# Designing a minibinder against a DNA gyrase inhibitory protein

The target is a DNA gyrase inhibitory protein from Gammaproteobacteria.

Target sequence: MNYEIKQEEKRTVAGFHLVGPWEQTVKKGFEQLMMWVDSKNIVPKEWVAVYYDNPDETPAEKLRCDTVVTVPGYFTLPENSEGVILTEITGGQYAVAGSSCSR

Starting binder sequence: MTLKLVDKVKIEIGNGFNLYLYLFKDDDGKMAIIIILSPSDSEEPSFGPEEEKKPEPSEKEIEQKKAILKQHLENFLQVADHWARKLQ

Predicted starting complex, target first:
Amino acid sequence: MNYEIKQEEKRTVAGFHLVGPWEQTVKKGFEQLMMWVDSKNIVPKEWVAVYYDNPDETPAEKLRCDTVVTVPGYFTLPENSEGVILTEITGGQYAVAGSSCSR
Amino acid sequence: MTLKLVDKVKIEIGNGFNLYLYLFKDDDGKMAIIIILSPSDSEEPSFGPEEEKKPEPSEKEIEQKKAILKQHLENFLQVADHWARKLQ
């Protein structure tokens, strides 16, 4: 019996963060993501687009999006994954894209 | 920043896949839309239970979510076709 359901599901995602008009960047992002996934033999759990910003309040050239795949929590980026972000999405939080663990 | 789920829609697109559209807002009114492509035989994607109720999304925010789906549906269909070939 579960006394509390406070566990937030964490979703580890890897892919690309893009800036610009979404009709261009989401298409480009998924194209890049498909190539990266194929070349590194990634086994995605899900394919995800994240649309940040309110398009009524943000100029198209400044709109932000992510195109990512969901991967296991133990996942690490393969060699030659330049430009690929690795981050977590939670039900109550979203990690800031661009956090680096290289160092 | 903590985003809370305020709206969720499931769309069956066929070919063994579903799309899930999520509207998130924080306490400051900032928003994000998340669209997830998942196999229809997989467990539905979950962001966990909400711990606290949030204001309902406005009609404008719902229309923005629908517009984004409409604009980007072809991209997701292409990804689904790509993925289906890999899954066999």
């Amino acid at each position: 019996m579960n006394y509390e359901i406070k566990q937030e599901e964490k979703r580890t995602v890897a892919g690309f963060h893009l800036v610009g008009p979404w009709e261009q960047t989401v298409k480009k992002g998924f194209e890049q993501l498909m190539m990266w996934v194929d070349s590194k033999n990634i086994v995605p759990k899900e394919w995800v687009a994240v649309y940040y910003d309110n398009p009524d309040e943000t100029p198209a050239e400044k709109l932000r999006c992510d195109t990512v795949v969901t991967v296991p929590g133990y996942f690490t980026l393969p060699e030659n994954s330049e430009g690929v972000i690795l981050t977590e999405i939670t039900g109550g939080q979203y990690a800031v894209a661009g956090s680096s663990c290289s160092r | 920043m903590t985003l809370k789920l305020v709206d969720k829609v499931k769309i069956e697109i066929g070919n063994g896949f579903n799309l899930y559209l999520y509207l998130f807002k924080d306490d400051d009114g900032k928003m994000a839309i998340i669209i997830i492509l998942s196999p229809s035989d997989s467990e539905e994607p979950s962001f966990g239970p909400e711990e606290e109720k949030k204001p309902e999304p406005s009609e404008k925010e719902i229309e923005q979510k629908k517009a984004i789906l409409k604009q980007h549906l072809e991209n997701f269909l292409q990804v689904a076709d790509h993925w289906a070939r890999k899954l066999q």

All structures and changes in binding described here are predictions, not measurements.

## Round 1: Q64V

Does Q64V tend to improve or spoil binding? It is predicted to improve it. Q64, on the binder's helix, hydrogen-bonds to N54 and D56 in a target loop and rests against that loop's P55. Valine gives up the bonds and keeps the proline contact. Exposed hydrogen bonds compete with water, so a compact nonpolar group may be worth more here. Q64V enters the working design.

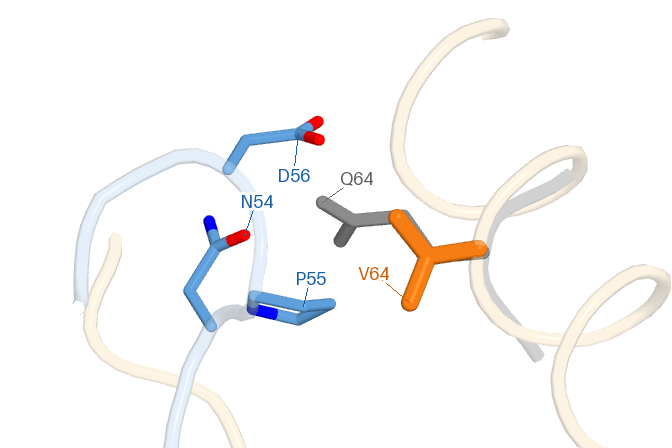
Q64V beside target N54, P55 and D56, with the old side chain in gray, the new one in orange and target residues in blue. Throughout, dashed lines are the polar contacts of just the one model drawn; the text follows the consensus of the predictions, so the two can differ.

## Round 2: L37N

Would L37N strengthen, weaken or preserve binding? It weakens it greatly, by this estimate. L37, in the binder's third strand, pairs its backbone with target W47 and lays its side chain against that residue. With asparagine, the binder cannot be placed reliably. A polar amide is probably a poor substitute for leucine beside tryptophan, so L37 stays.

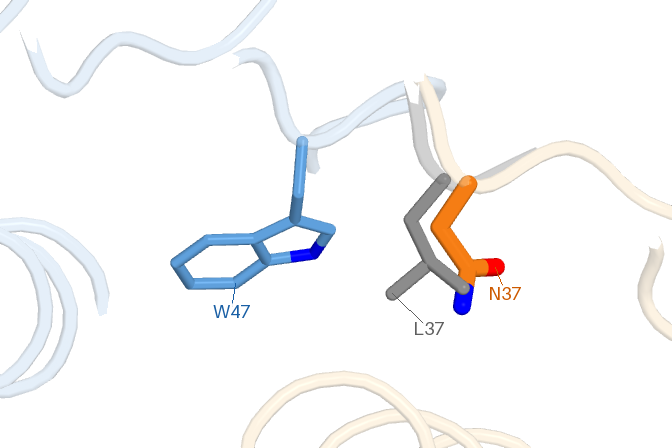
L37N with target W47.

## Round 3: L3F

Does L3F leave binding intact? Yes, predicted binding is essentially untouched. L3, in a binder loop, lies against target A95, whereas phenylalanine only grazes target G92. Binder K60 gains a contact with target D56, but the larger ring seems to find nothing useful to cover. The replacement is not kept.

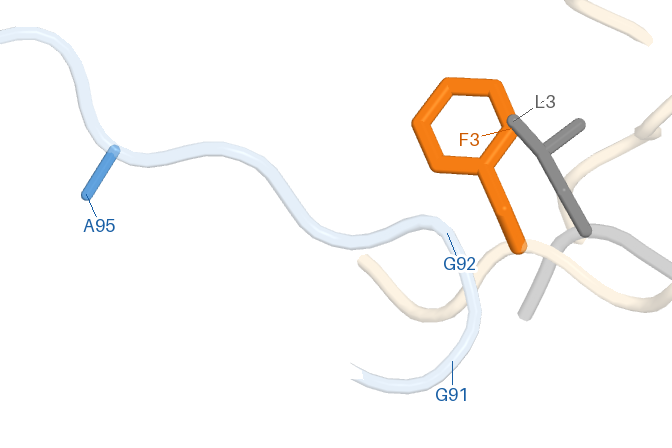
L3F near target G91, G92 and A95.

## Round 4: A32V

Should you prioritize A32V when choosing binders to make? There is no particular reason to, as computed binding is about the same. A32, in the third strand, brushes target Y51 and Y52, and valine adds only a glancing touch on target V50. Such light contact probably counts for little, and A32 remains.

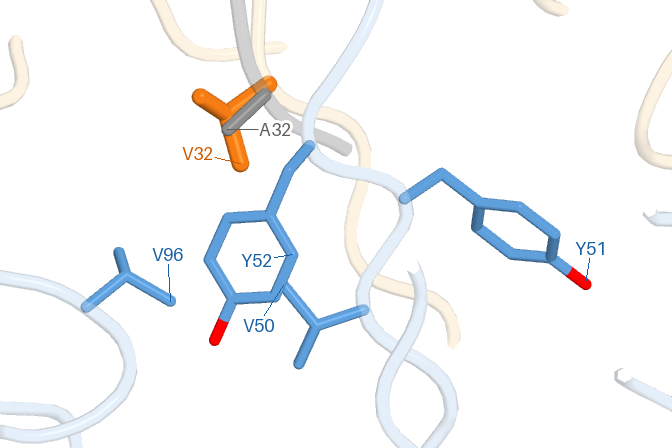
A32V near target V50, Y51, Y52 and V96.

## Round 5: F47Q

Is binding worse or better with F47Q? Far worse, in the prediction. F47 reaches from a binder loop to target I89 and G91. Glutamine instead hydrogen-bonds to target E9 and R11 and leans on target Y94, and the binder repositions. Its M1 and L3 gain contacts, but its third strand loses those with target V50, Y51 and N54. The aromatic ring apparently helps hold the strand in place, and is retained.

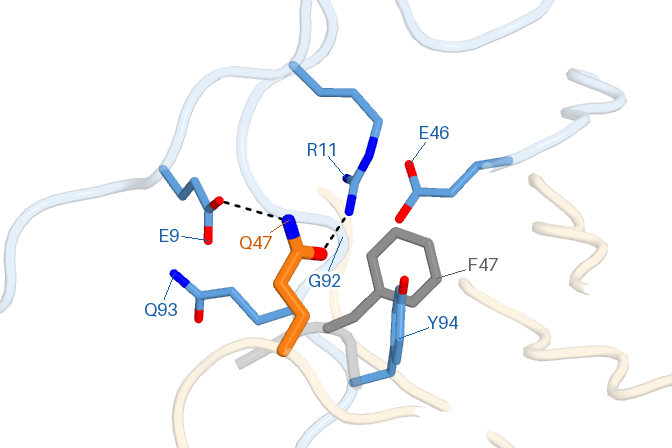
F47Q near target E9, R11 and Y94, with the old binder laid onto the new pose.

## Round 6: M31F + I34T + L37D

Does this set tend to improve or spoil binding? It is expected to spoil it badly. All three sit in the third strand, where M31 meets target N54, I34 meets target V50 and Y94, and L37 meets target W47. No dependable complex emerges. After round 2, a charge at position 37 is a likely culprit, though the other replacements may contribute. The set is dropped.

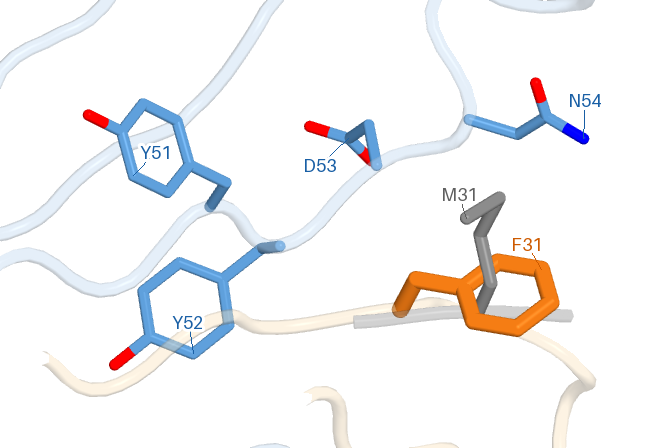
M31F near target Y51, Y52, D53 and N54, with the variant laid onto the earlier design's pose.

## Round 7: I33N + L37F + P39E

What is the best estimate for I33N + L37F + P39E? A severe weakening of predicted binding. Along the third strand, I33 pairs with and covers target Y51, L37 does likewise at target W47, and P39 skims target K45. The variant has no trustworthy placement. Lost nonpolar cover at 33 or excess bulk at 37 could be responsible, but their effects cannot be separated. None is kept.

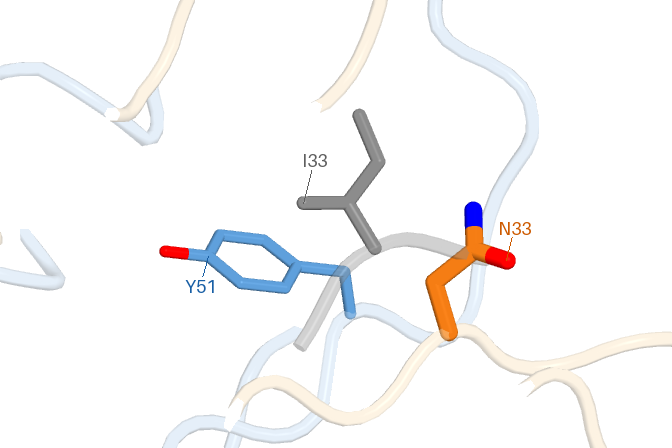
I33N with target Y51.

## Round 8: F24M + L37A + Q71V

Does binding survive F24M + L37A + Q71V? No, modelled binding is heavily impaired. F24, in the binder's second strand, contacts target G92, and Q71, on its helix, hydrogen-bonds to target E23. The new complex is too uncertain to read. Alanine plausibly leaves target W47 short of cover, although it is not tested alone. The working design is unchanged.

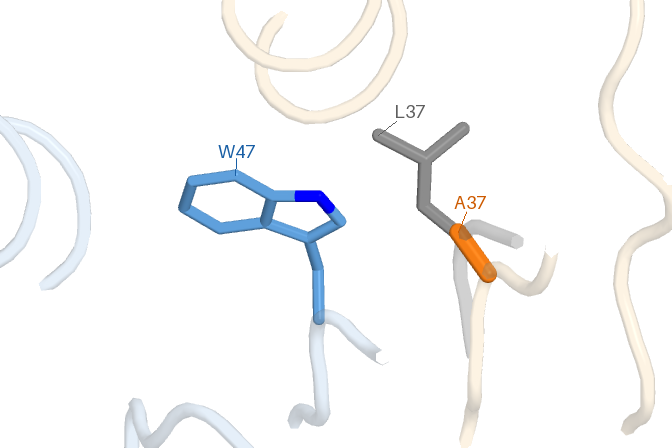
L37A with target W47.

## Round 9: I35M + H72S + A84Y

Does this combination deserve priority? Yes, predicted binding rises. Like isoleucine, binder M35 pairs its backbone with target A49 and lies against target Y51. On the helix, H72 rested among target W22, V26 and Y51, while the smaller serine hydrogen-bonds to Y51. Position 84 has no lasting target contact before or after, and binder Q71 loses its bond to target E23.

A better fit around the tyrosine may explain the gain, but no single replacement can be credited. All three join Q64V in the working design.

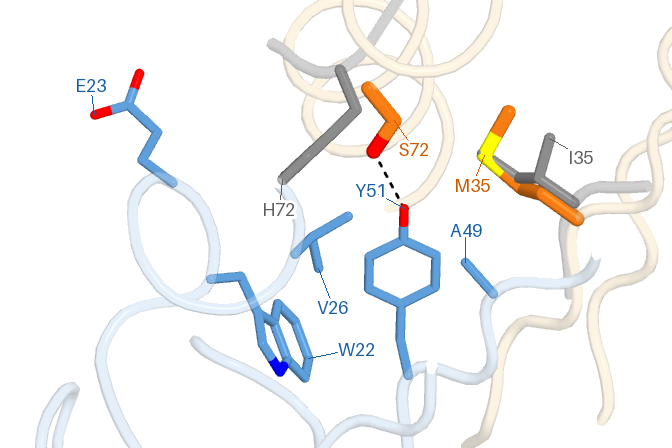
I35M and H72S among target W22, E23, V26, A49 and Y51.

## Round 10: V64Y + I68F + V79Y

Is binding better or worse with these aromatic replacements on the helix? Much worse, as computed. Binder Y64 still meets target P55, but F68 loses isoleucine's hold on target W22 and Y51. Binder Y79 keeps target F30, trades W47 for E31 and M34, and hydrogen-bonds to the target's K27 backbone. The binder moves, separating its H82 from target D38 and its W83 from target K45. Together the rings seem too bulky, and they are discarded.

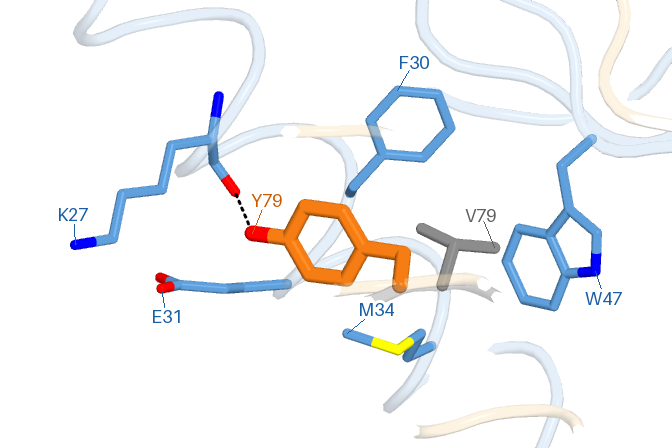
V79Y among target K27, F30, E31, M34 and W47.

## Round 11: N75A

Does N75A tend to help or harm binding? It is predicted to harm it. Both asparagine and alanine at this binder helix position touch target K27. Binder F47 and K60 even gain contacts elsewhere, so the contacts do not explain the decline. N75 stays.

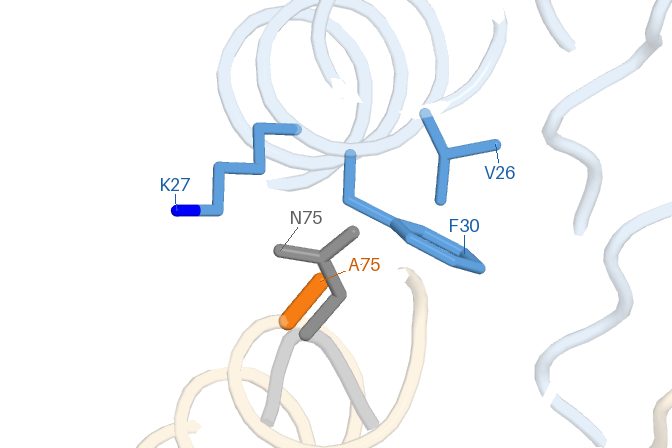
N75A near target V26, K27 and F30.

## Round 12: L3T + I33L + S72N

Would this trio strengthen, weaken or preserve binding? It weakens it, by this estimate. In the binder's loop, T3 reaches target V96, where leucine only grazed G92. In the strand, L33 keeps isoleucine's interactions with target Y51. On the helix, N72 keeps serine's hydrogen bond to that tyrosine and also presses against it. The fit there may be sensitive to shape, but no lost contact accounts for the result. The trio is set aside.

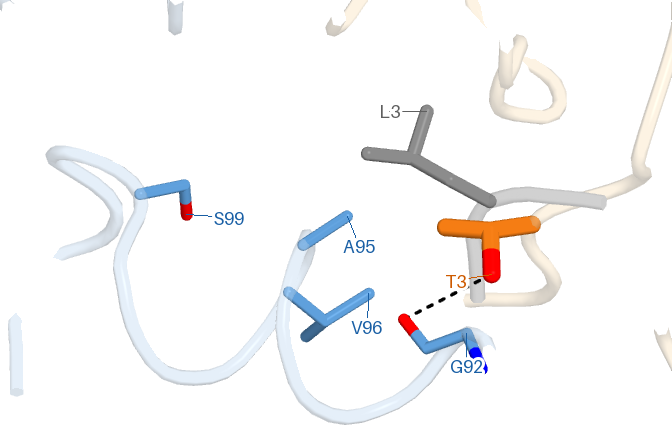
L3T near target G92, A95, V96 and S99.

## Round 13: L37I + P49F + H82R

Does L37I + P49F + H82R leave binding intact? No, predicted binding suffers greatly. Binder I37 loses target W47 and merely skims K45. In a binder loop, F49 settles on target G91, where proline brushed K6. On the helix, R82 keeps target M34 but loses histidine's contacts with W47 and D38.

The strand pairing also slips: binder M31 replaces I33 opposite target Y51, and I33 moves to target A49. This altered alignment probably contributes to the loss, whichever replacement causes it. None is adopted.

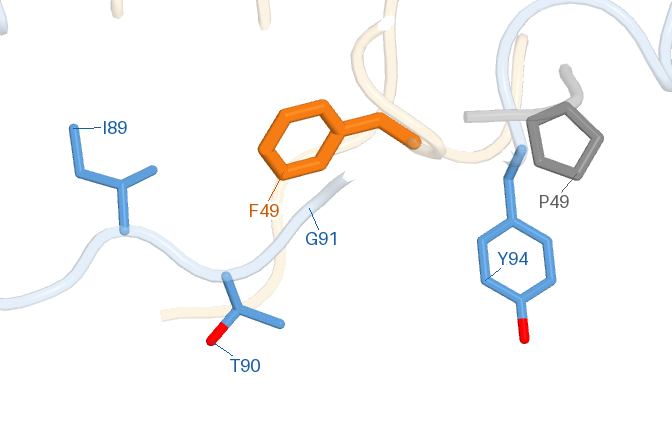
P49F near target I89, T90, G91 and Y94, with the old binder laid onto the new pose.

## Round 14: F24N + M35K + Q71R

Should this variant be a priority? No, computed binding falls sharply. Binder F24 lightly touches target G91 and G92, M35 lies against target Y51, and Q71 rests on target E23. Although arginine might complement that glutamate, no credible arrangement is found. Lysine may put a charge where nonpolar cover is needed, and asparagine could unsettle the binder's own sheet. The working design stands.

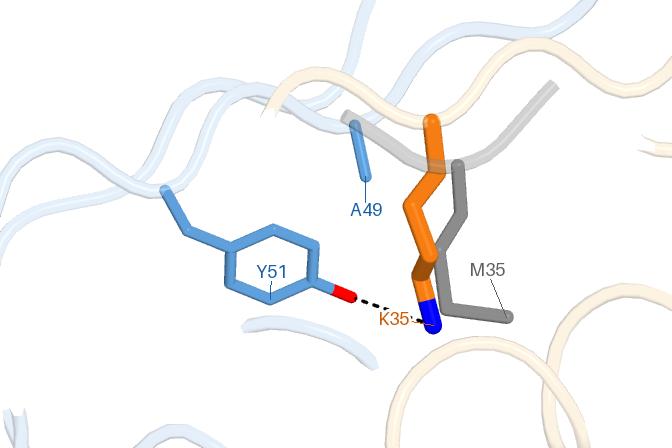
M35K beside target A49 and Y51.

## Round 15: M31L + A32T + N75A

Is binding worse or better with this set? Neither, as the prediction is about unchanged. In the strand, L31 keeps methionine's contact with target N54 and adds a hydrogen bond to it involving the backbone, while T32 brushes target V50 and Y51. On the helix, A75 now only grazes target K27 and nearby V26 and F30. Since N75A alone was unfavorable, the strand replacements may offset it. The set is not carried forward.

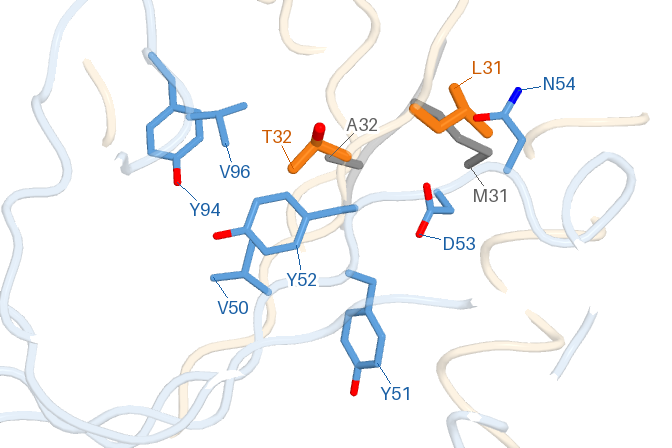
M31L and A32T near target V50, Y51, Y52 and N54.

## Round 16: P49G + H82Y + W83M

Do these replacements tend to improve or spoil binding? They are expected to spoil it. Glycine removes the binder loop's faint touch on target K6 and may loosen the loop. On the helix, Y82 keeps target M34 and W47 but lacks histidine's bond to D38. Binder M83 keeps target W47 and exchanges K45 for P44. Fresh contacts from binder L3, P39 and K86 evidently do not compensate, and the set is left behind.

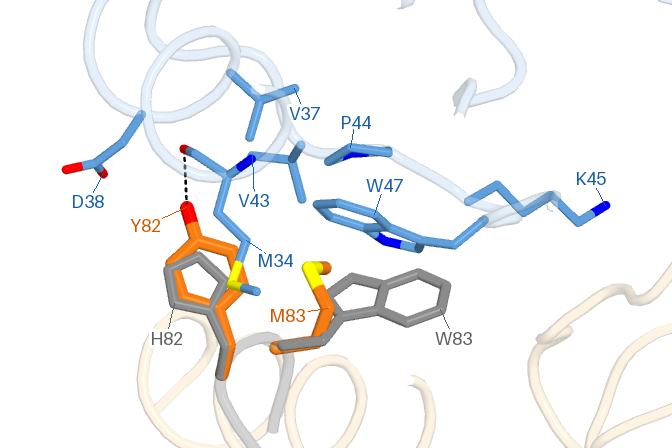
H82Y and W83M near target M34, D38, P44, K45 and W47.

## Round 17: H82Y

What would you estimate for H82Y alone? It preserves binding, by this estimate. Tyrosine again covers target M34 and W47 without bonding to D38, so that bond appears dispensable when a ring remains. The decline in round 16 therefore probably involves P49G, W83M or both. With no gain, H82 stays.

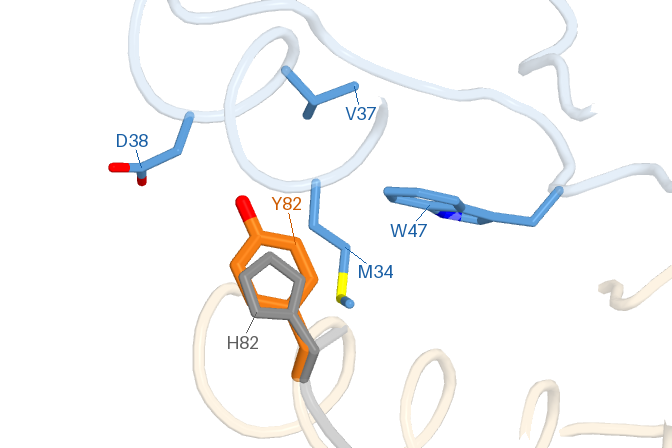
H82Y among target M34, V37, D38 and W47.

## Round 18: I36V + V64I + F76V

Does binding stay intact with I36V + V64I + F76V? No, it is strongly impaired in the model. In the strand, V36 still meets target E46 and V48, and on the helix I64 still meets target P55. Binder V76, however, loses phenylalanine's contacts with target F30 and A49, and the binder sits differently. A gap left by the ring is the likeliest cause, though it is not isolated. The set is rejected.

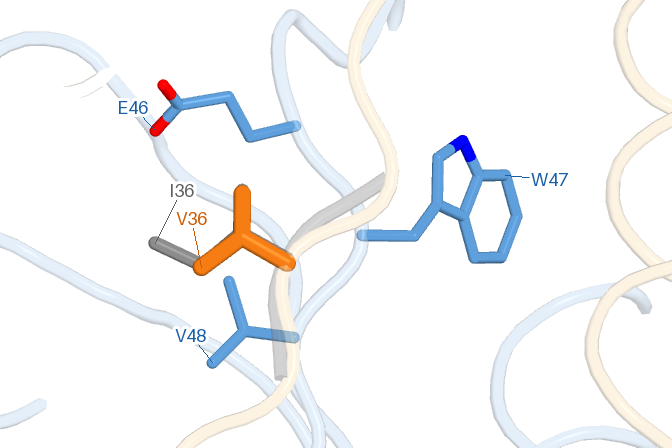
I36V beside target E46, W47 and V48.

## What this target wants from a binder

The best design overall carries I35M + Q64V + H72S + A84Y. It is predicted to bind better than the start, and its interface is modelled with confidence.

Final binder sequence: MTLKLVDKVKIEIGNGFNLYLYLFKDDDGKMAIIMILSPSDSEEPSFGPEEEKKPEPSEKEIEVKKAILKQSLENFLQVADHWYRKLQ

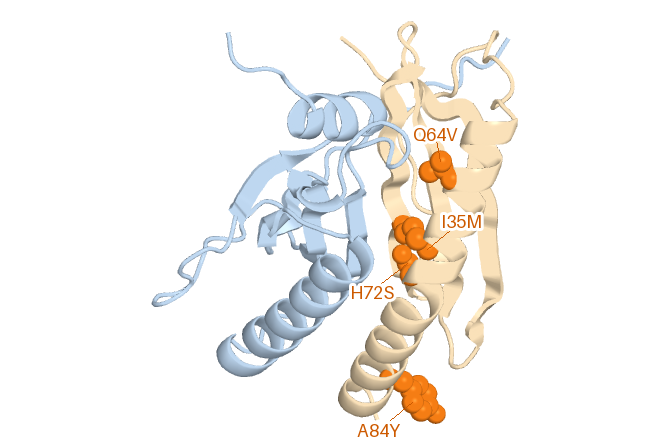
The final complex, with the target in pale blue, the binder in pale orange and side chains that differ from the start as orange spheres.

The predictions favor a binder strand that extends the target's sheet, with binder I33, M35 and L37 pairing with target Y51, A49 and W47. Their side chains cover the two aromatic residues, while binder I34 and I36 meet target V50 and V48. Leucine is the safest choice at 37: every variant without it fares far worse, although only asparagine is tested alone. In the binder's loop, phenylalanine at 47 is strongly preferred to glutamine.

On the binder's helix, the predictions favor valine at 64 against target P55, and serine at 72 bonding to target Y51 in the company of M35 and Y84. They support keeping asparagine at 75 and, on evidence from combined replacements, compact I68 and V79 and aromatic F76 and W83 against the surface formed by target W22, F30, W47 and Y51. Position 82 accepts histidine or tyrosine, and positions 3 and 32 tolerate some nonpolar growth without benefit.

The predictions argue against polar or charged residues at the strand's nonpolar contacts, against crowding the helix with several large rings, and against trading well-fitted nonpolar contacts for extra hydrogen bonds.